# Nanobody design against an Actinomycetota thiol-disulfide oxidoreductase

Target, a thiol-disulfide oxidoreductase from Actinomycetota: MRPLMIFDGDCGFCTASVNVIRRWIRPDCDIEPWQYTDLPQFNLTPEECTQAVQFVDANRRVSSGSRAVMAMLRTAPLPWPVVGAIGDLPGIAWVANRTYKWIALNREKLPGSTPACSVPAA

Starting nanobody (both chains are numbered sequentially): QVQLVESGGGLVQAGGSLRLSCAASGFTSRVWRMEWYRQAPGKEREGVALIYGGGHGTRYADSVKGRFTISRDNAKNTVYLQMNSLKPEDTAVYYCNVASYSRGAGPEQYWGQGTQVTVSA

Co-folded model of the target and the binder:
């Protein structure tokens, strides 16, 4: 199958980031909102996809968060695969994971954030 | 090309009902979320209700739960907002928002022009 990146379509920052990725990085993978995606076929839940971006590789293996971002970069033209490879190095991966989690927790406050949905999650 | 046409707004007394419609046309991408926002004078735009395609359900703002119902007609590509038990604080311009997706275009959002709803005491 083609690699697939799954993002939260209700998140304004996440949607803006996808548009930047499509325009400037141009990865060789499909990118879909989880609300459009048949999640059970990948053993994913809406909650997992809301908390972090997901990447499904050609072998149907799933990466989350910063590792999903690095996996997506590995499908893009040079120099992005190099960035993805470096981002997966043990020390760097830890920092990237911490940074990703901070961004994910504060994404409502970040640039590109629009009220895609102001209805409370429950 | 892509057009969102909102209708059904107007003046109504408190306790009354209105049904808003948003007819979406010109989409070549899959519409996966339709929602209603409102903006009262001097306030920020707030979400009211949304409905997903593909069986992922509906959501409502706490201030409208039990009074408003969102629905969609896929054959007409139209979303409705049934507003019952209206209160003066529901007075606002109501906007339709549609999220679409395709591989070629990626994620896109479209806004309607807005329809005024006024609830008199």
């Amino acid at each position: 199958m083609r690699p697939l990146m799954i993002f939260d379509g209700d998140c304004g920052f996440c949607t803006a980031s996808v548009n930047v990725i499509r325009r400037w990085i141009r990865p060789d993978c499909d990118i879909e909102p989880w609300q459009y995606t048949d999640l059970p076929q990948f053993n994913l839940t809406p909650e997992e996809c809301t908390q972090a971006v997901q990447f499904v590789d050609a072998n149907r293996r799933v990466s989350s968060g910063s590792r999903a971002v690095m996996a997506m970069l590995r499908t893009a033209p040079l120099p992005w695969p190099v960035v993805g490879a470096i981002g997966d190095l043990p020390g760097i991966a830890w920092v990237a994971n911490r940074t990703y989690k901070w961004i994910a927790l504060n994404r409502e406050k970040l640039p590109g954030s629009t009220p895609a949905c102001s209805v409370p999650a429950a | 090309q892509v057009q969102l046409v909102e209708s059904g707004g107007g003046l109504v007394q408190a306790g009354g009902s209105l049904r808003l419609s948003c007819a979406a046309s010109g989409f070549t991408s899959r519409v996966w979320r339709m929602e209603w926002y409102r903006q009262a004078p001097g306030k920020e735009r707030e979400g009211v209700a949304l409905i997903y395609g593909g069986g992922h359900g509906t959501r409502y703002a706490d201030s409208v739960k039990g009074r408003f119902t969102i629905s969609r007609d896929n054959a007409k590509n139209t979303v409705y907002l049934q507003m019952n038990s209206l209160k003066p604080e529901d007075t606002a311009v109501y906007y339709c928002n549609v999220a679409s997706y395709s591989r070629g275009a990626g994620p896109e959002q479209y806004w309607g022009q807005g329809t005024q709803v006024t609830v008199s005491a």

All structures and binding effects here are computational predictions, not measurements.

## 1. Arg103Gly/Gly106Asp

The predicted effect of Arg103Gly/Gly106Asp on binding is negative relative to the parent sequence, the best design so far. In the parent, CDR3's Arg103 forms a salt bridge with target Asp30, while Gly106 only grazes target Arg22. The mutant has no reliable pose. Losing the charge pair or the flexibility at 106 could be responsible.

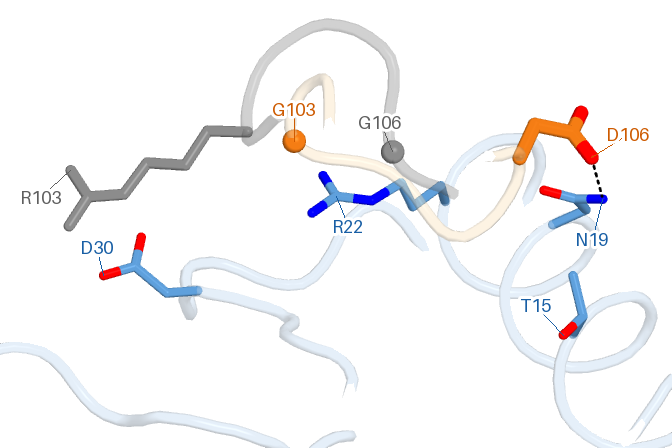
Arg103Gly/Gly106Asp near target Asn19, Arg22 and Asp30, with old side chains gray, new ones orange and target residues blue. Here and below, any dashes link polar atoms that lie close in one sampled model; the text goes by what most predictions agree on, which may be fewer bonds.

## 2. Tyr52Ile/Tyr101Trp

For Tyr52Ile/Tyr101Trp, predicted binding is down. Tyr52 in CDR2 hydrogen-bonds to target Asp10 and rests against Gln35, and Tyr101 in CDR3 lies along target Ile31, Glu32, Pro33 and Tyr36. Isoleucine cannot supply that hydrogen bond, but the mutant's placement is uncertain and neither mutation can be singled out.

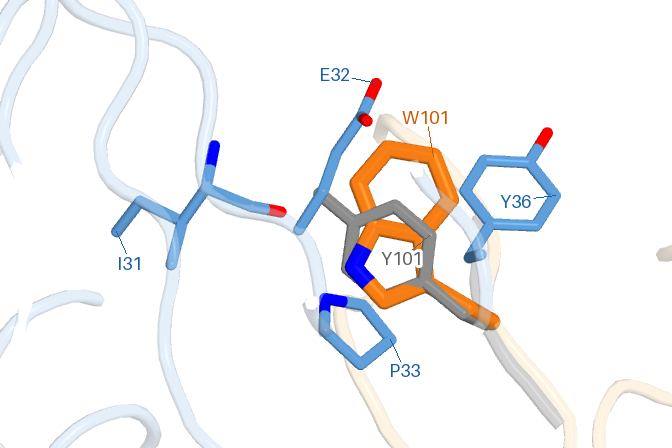
Tyr101Trp overlaid on the parent's pose, with target Ile31, Glu32, Pro33 and Tyr36.

## 3. Arg30Lys

Arg30Lys is probably indistinguishable from the parent sequence in predicted binding. Lysine packs on target Tyr36 as this CDR1 arginine does, although binder Tyr101 loses its contact with that ring. Either long, positive side chain seems to serve, and the parent stays.

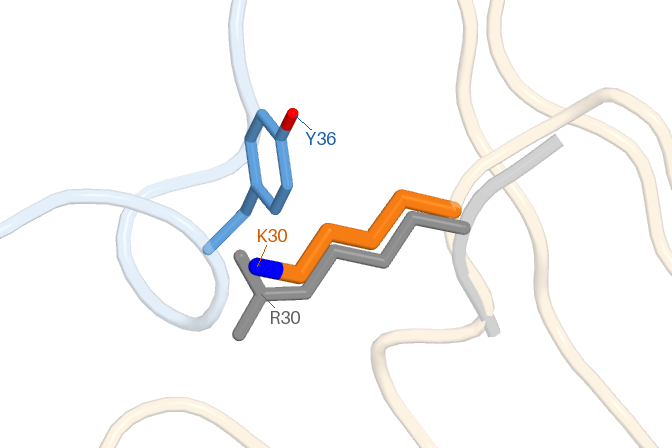
Arg30Lys beside target Tyr36.

## 4. Val48Asn/Tyr52Pro/Tyr101Phe

With Val48Asn/Tyr52Pro/Tyr101Phe, the nanobody is expected to bind less well than the parent sequence. Framework Val48 hardly reaches target Val119, but the two tyrosines hydrogen-bond to target Asp10 and the Ile31 backbone. Both hydroxyls disappear and proline may distort CDR2, which could explain why no dependable pose emerges.

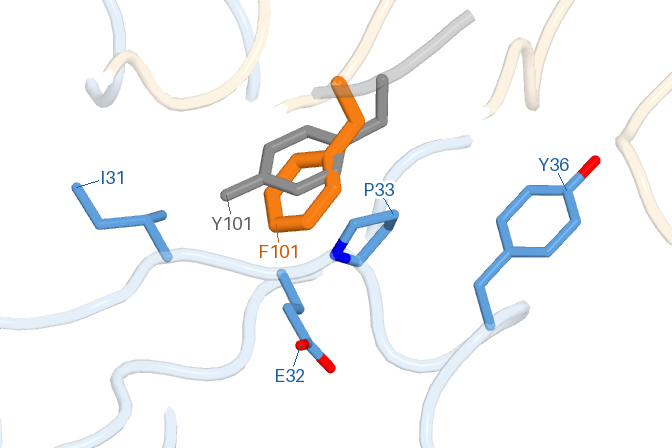
Tyr101Phe with target Ile31, Glu32, Pro33 and Tyr36.

## 5. Gly106Gln

The Gly106Gln mutant is dropped, with weaker predicted binding. Gly106 only brushes target Arg22, yet replacing it alone leaves the complex without a convincing arrangement. CDR3 may need glycine's backbone freedom here, or lack room for a side chain.

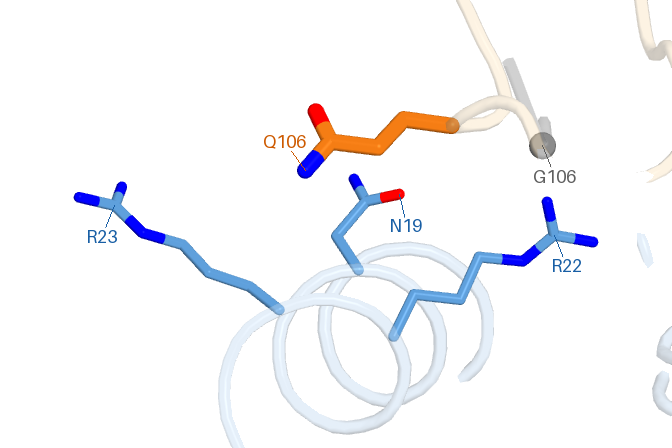
Gly106Gln near target Asn19, Arg22 and Arg23.

## 6. Arg30Tyr/Ala49Met/Tyr52Asp

The computed effect of Arg30Tyr/Ala49Met/Tyr52Asp is negative, and the mutant cannot be placed reliably. In the parent, Arg30 leans on target Tyr36 and framework Ala49 has no stable target contact. Aspartate at 52 would put a negative charge beside target Asp10, so repulsion is one plausible contributor.

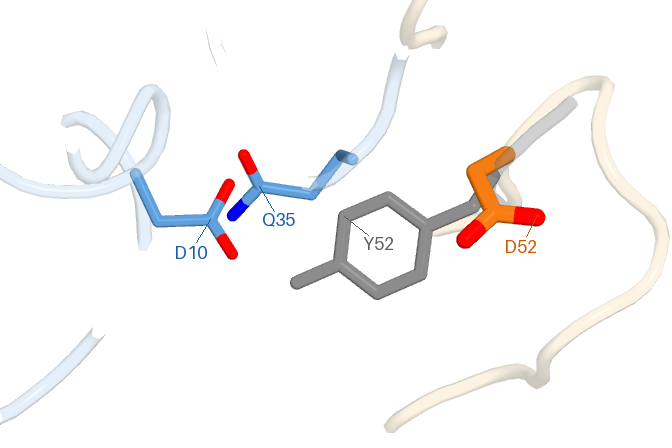
Tyr52Asp overlaid on the parent's pose, with target Asp10 and Gln35.

## 7. Arg30Thr/Tyr101Gln/Arg103His

The call for Arg30Thr/Tyr101Gln/Arg103His is that predicted binding falls. The mutations remove a long side chain from target Tyr36, an aromatic ring from target Ile31 to Pro33, and the arginine paired with target Asp30. With no trustworthy pose, their shares in the loss are unknown.

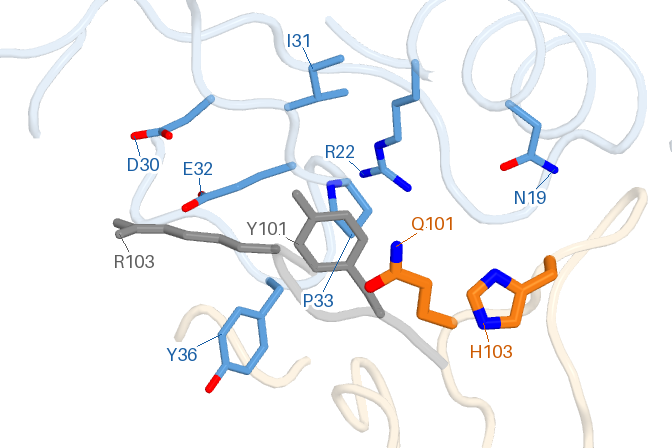
Tyr101Gln/Arg103His with target Arg22, Asp30 to Pro33 and Tyr36.

## 8. Gly47Ala/Tyr101His

Gly47Ala/Tyr101His is probably looser than the parent sequence, according to the prediction, and its pose is unresolved. Framework Gly47 sits at the fringe of target Ser118 and Val119, where a methyl might crowd. Histidine, smaller and more polar than tyrosine, may also cover target Ile31 and Pro33 poorly.

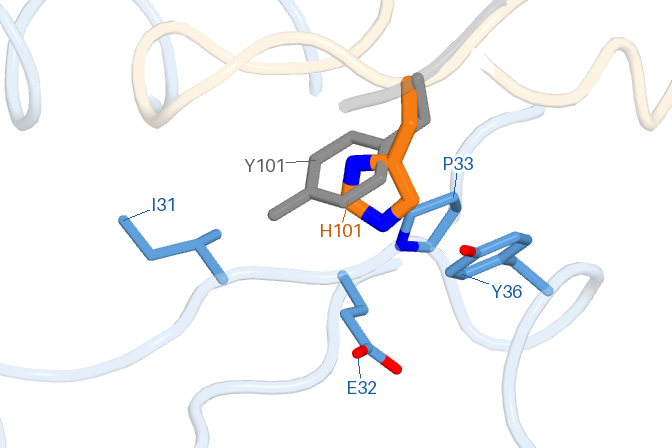
Tyr101His overlaid on the parent's pose, with target Ile31, Glu32, Pro33 and Tyr36.

## 9. Tyr52Gly/Ala105Gly

With Tyr52Gly/Ala105Gly, the nanobody likely ranks below the parent sequence in modelled binding, and finds no clear pose. Glycine at 52 removes the ring that meets target Asp10 and Gln35. Ala105 bonds to target Arg22 through its backbone, which glycine could still do, though a floppier CDR3 may carry a cost.

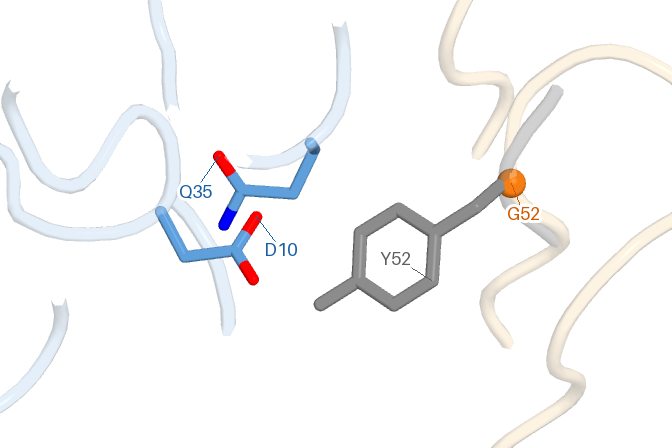
Tyr52Gly overlaid on the parent's pose, with target Asp10 and Gln35.

## 10. Gly54Arg

The Gly54Arg mutant is a keeper, with better predicted binding, and becomes the parent sequence. Gly54 in CDR2 makes no lasting contact, whereas arginine packs on target Tyr36 and hydrogen-bonds to its backbone. This added reach probably explains the gain.

Elsewhere, binder Leu50 picks up target Val119 and Tyr101 leaves target Tyr36. Binder Arg103 gains a salt bridge with target Asp28 while losing its packing on Asp30.

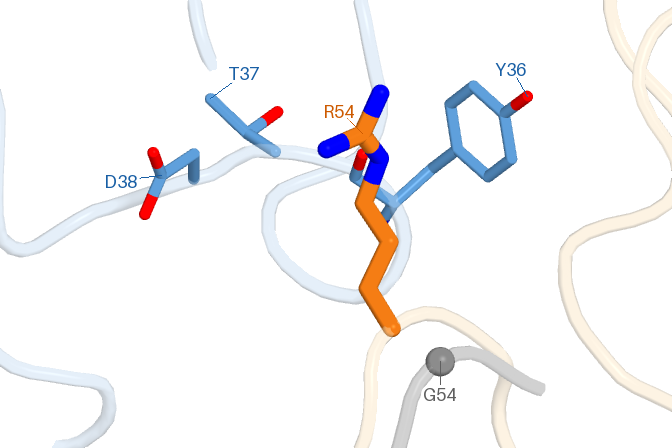
Gly54Arg with target Tyr36, Thr37 and Asp38.

## 11. Leu50Ile/Tyr52Trp/Gly53Ala

Leu50Ile/Tyr52Trp/Gly53Ala has a negative effect on predicted binding. In the parent's CDR2, Leu50 packs on target Val119, Tyr52 bonds to target Asp10 and Gly53 skims target Gln35. The mutant's placement is unclear. Tryptophan keeps a ring but loses the hydroxyl, which may matter, though the other mutations could too.

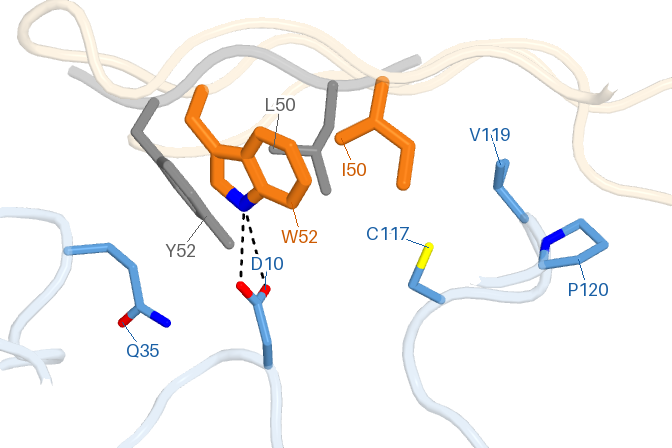
Leu50Ile and Tyr52Trp with target Asp10, Gln35, Cys117, Val119 and Pro120.

## 12. Arg30Lys/Gly53Val

For Arg30Lys/Gly53Val, predicted binding is sharply up, and this mutant becomes the parent sequence. Lys30 keeps the arginine's packing on target Tyr36 and the salt bridge it has by now with target Glu32. Val53 has no steady target contact. Binder Glu35 and Arg59 newly pack on target Cys117 and Pro120, respectively.

The mutated residues' contacts do not explain so large a gain. Arg30Lys alone is neutral in an earlier background, hinting that valine helps shape CDR2, but Gly53Val is not tested alone.

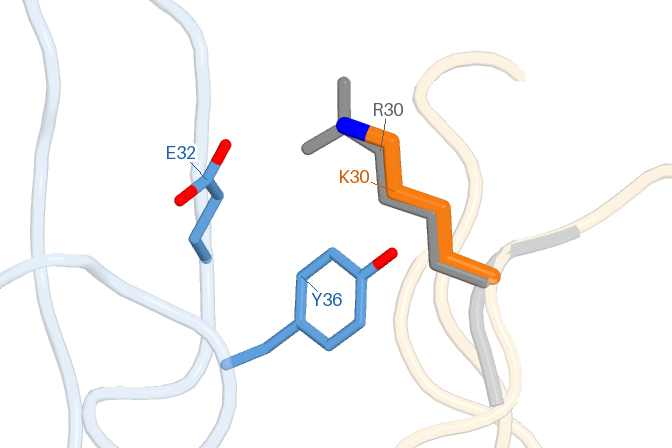
Arg30Lys with target Glu32 and Tyr36.

## 13. Pro107Arg

Pro107Arg is predicted to be far looser than the parent sequence. Pro107 in CDR3 nestles against target Phe7, Thr15, Val18 and Asn19, and the mutant has no credible pose. A long, charged side chain probably fits this partly hydrophobic patch badly, and the loop also loses proline's rigidity.

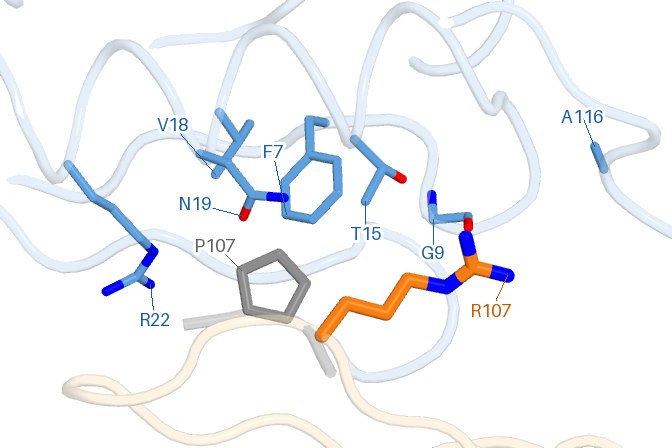
Pro107Arg among target Phe7, Thr15, Val18, Asn19 and Arg22.

## 14. Arg103Tyr/Ala105Val

With Arg103Tyr/Ala105Val, expected binding falls below the parent's. Tyr103 keeps the backbone bond to target Arg22, but trades salt bridges with target Asp28 and Asp30 for packing on Asp30 and Glu32 and a hydrogen bond to Glu32. Val105 loses alanine's backbone bond to target Arg22, perhaps because its branched side chain shifts the loop. Binder Arg59 also lets go of target Asp10 and Pro120. Either mutation could be responsible.

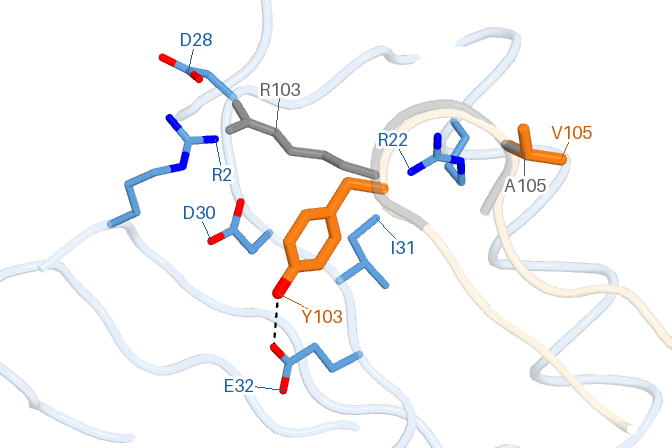
Arg103Tyr/Ala105Val with target Arg22, Asp28, Asp30 and Glu32.

## 15. Leu50Phe

The Leu50Phe mutant is dropped, as it is predicted to bind much worse. Phenylalanine packs on target Cys117 and Val119 just as leucine does. However, binder Arg33 and Glu35 lose target Cys117, and binder Arg59 loses its salt bridge with target Asp10. The larger ring may push its neighbours away from the target.

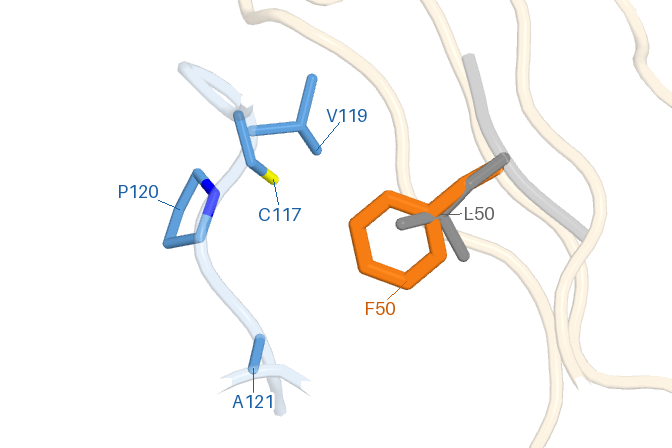
Leu50Phe with target Cys117, Val119, Pro120 and Ala121.

## 16. Pro107Thr

The modelled effect of Pro107Thr on binding is negative. Threonine still touches target Phe7 and hydrogen-bonds to Asn19, but gives up packing on Thr15, Val18 and Asn19. Binder Gly104 also loses its backbone bond to target Arg22. As with arginine here, the loop seems to miss proline's compact, rigid ring.

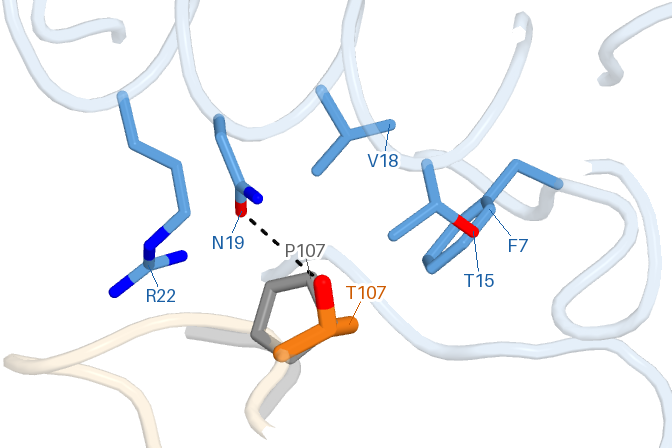
Pro107Thr with target Phe7, Thr15, Val18, Asn19 and Arg22.

## 17. Tyr101Trp/Arg103Tyr/Gly104Leu

For Tyr101Trp/Arg103Tyr/Gly104Leu, predicted binding is up, and the mutations are kept. Trp101 retains the hydrogen bond to the target's Ile31 backbone and the packing on Ile31 and Pro33, leaves Glu32, and reaches Phe7 and Val18. Tyr103 gives up arginine's salt bridges, along with its closeness to the like-charged target Arg2. It instead packs on target Arg22 and Ile31 and bonds to the Pro27 backbone. Positions 103 and 104 both keep their backbone bonds to target Arg22.

Binder Trp32 gains target Asp10, and His56 bonds to the backbone of target Trp34 and Thr37. Binder Arg33 and Glu35 lose target Cys117, and Pro107 loses target Phe7. Broader hydrophobic contact may drive the gain, but no mutation is isolated. Tyr101Trp and Arg103Tyr each also appear in a losing mutant, so context seems to matter.

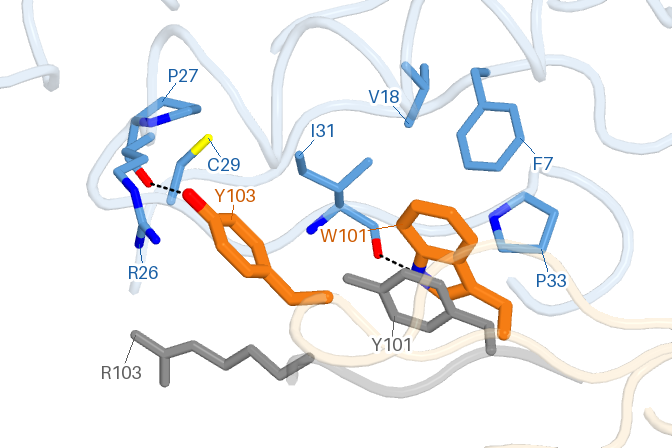
Tyr101Trp and Arg103Tyr with target Phe7, Val18, Pro27, Ile31 and Pro33.

## The best design

The best design carries Arg30Lys/Gly53Val/Gly54Arg/Tyr101Trp/Arg103Tyr/Gly104Leu. It is predicted to bind far better than the start, with moderate confidence in the modelled interface.

Final sequence: QVQLVESGGGLVQAGGSLRLSCAASGFTSKVWRMEWYRQAPGKEREGVALIYVRGHGTRYADSVKGRFTISRDNAKNTVYLQMNSLKPEDTAVYYCNVASWSYLAGPEQYWGQGTQVTVSA

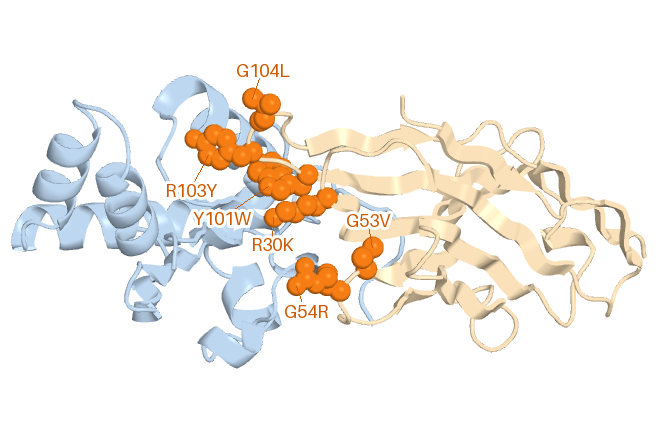
The final complex, with the target pale blue, the binder pale orange and side chains that differ from the start as orange spheres.

## What the predictions favor

Around target Asp10, the predictions favor hydrogen-bond donors and positive charge, supplied by binder Tyr52, Arg33 and Arg59. Every mutant replacing Tyr52 fares worse, although each carries other mutations. Target Tyr36 suits long or aromatic side chains: Trp32, Arg54 and Lys30, which also pairs with target Glu32. Nearby, binder His56 holds the target backbone, and Val53 may help indirectly.

The hydrophobic patch of target Phe7, Val18, Ile31 and Pro33 appears to suit a large aromatic that can hydrogen-bond at 101, alongside Tyr103 and Leu104. The backbone of binder residues 103 to 105 should stay within reach of target Arg22, with glycine at 106 and proline at 107. Against target Cys117, leucine is the favored size at 50.

The predictions argue against phenylalanine at 50, a side chain at 106, polar or charged replacements for Pro107 and, less certainly, smaller residues at 101.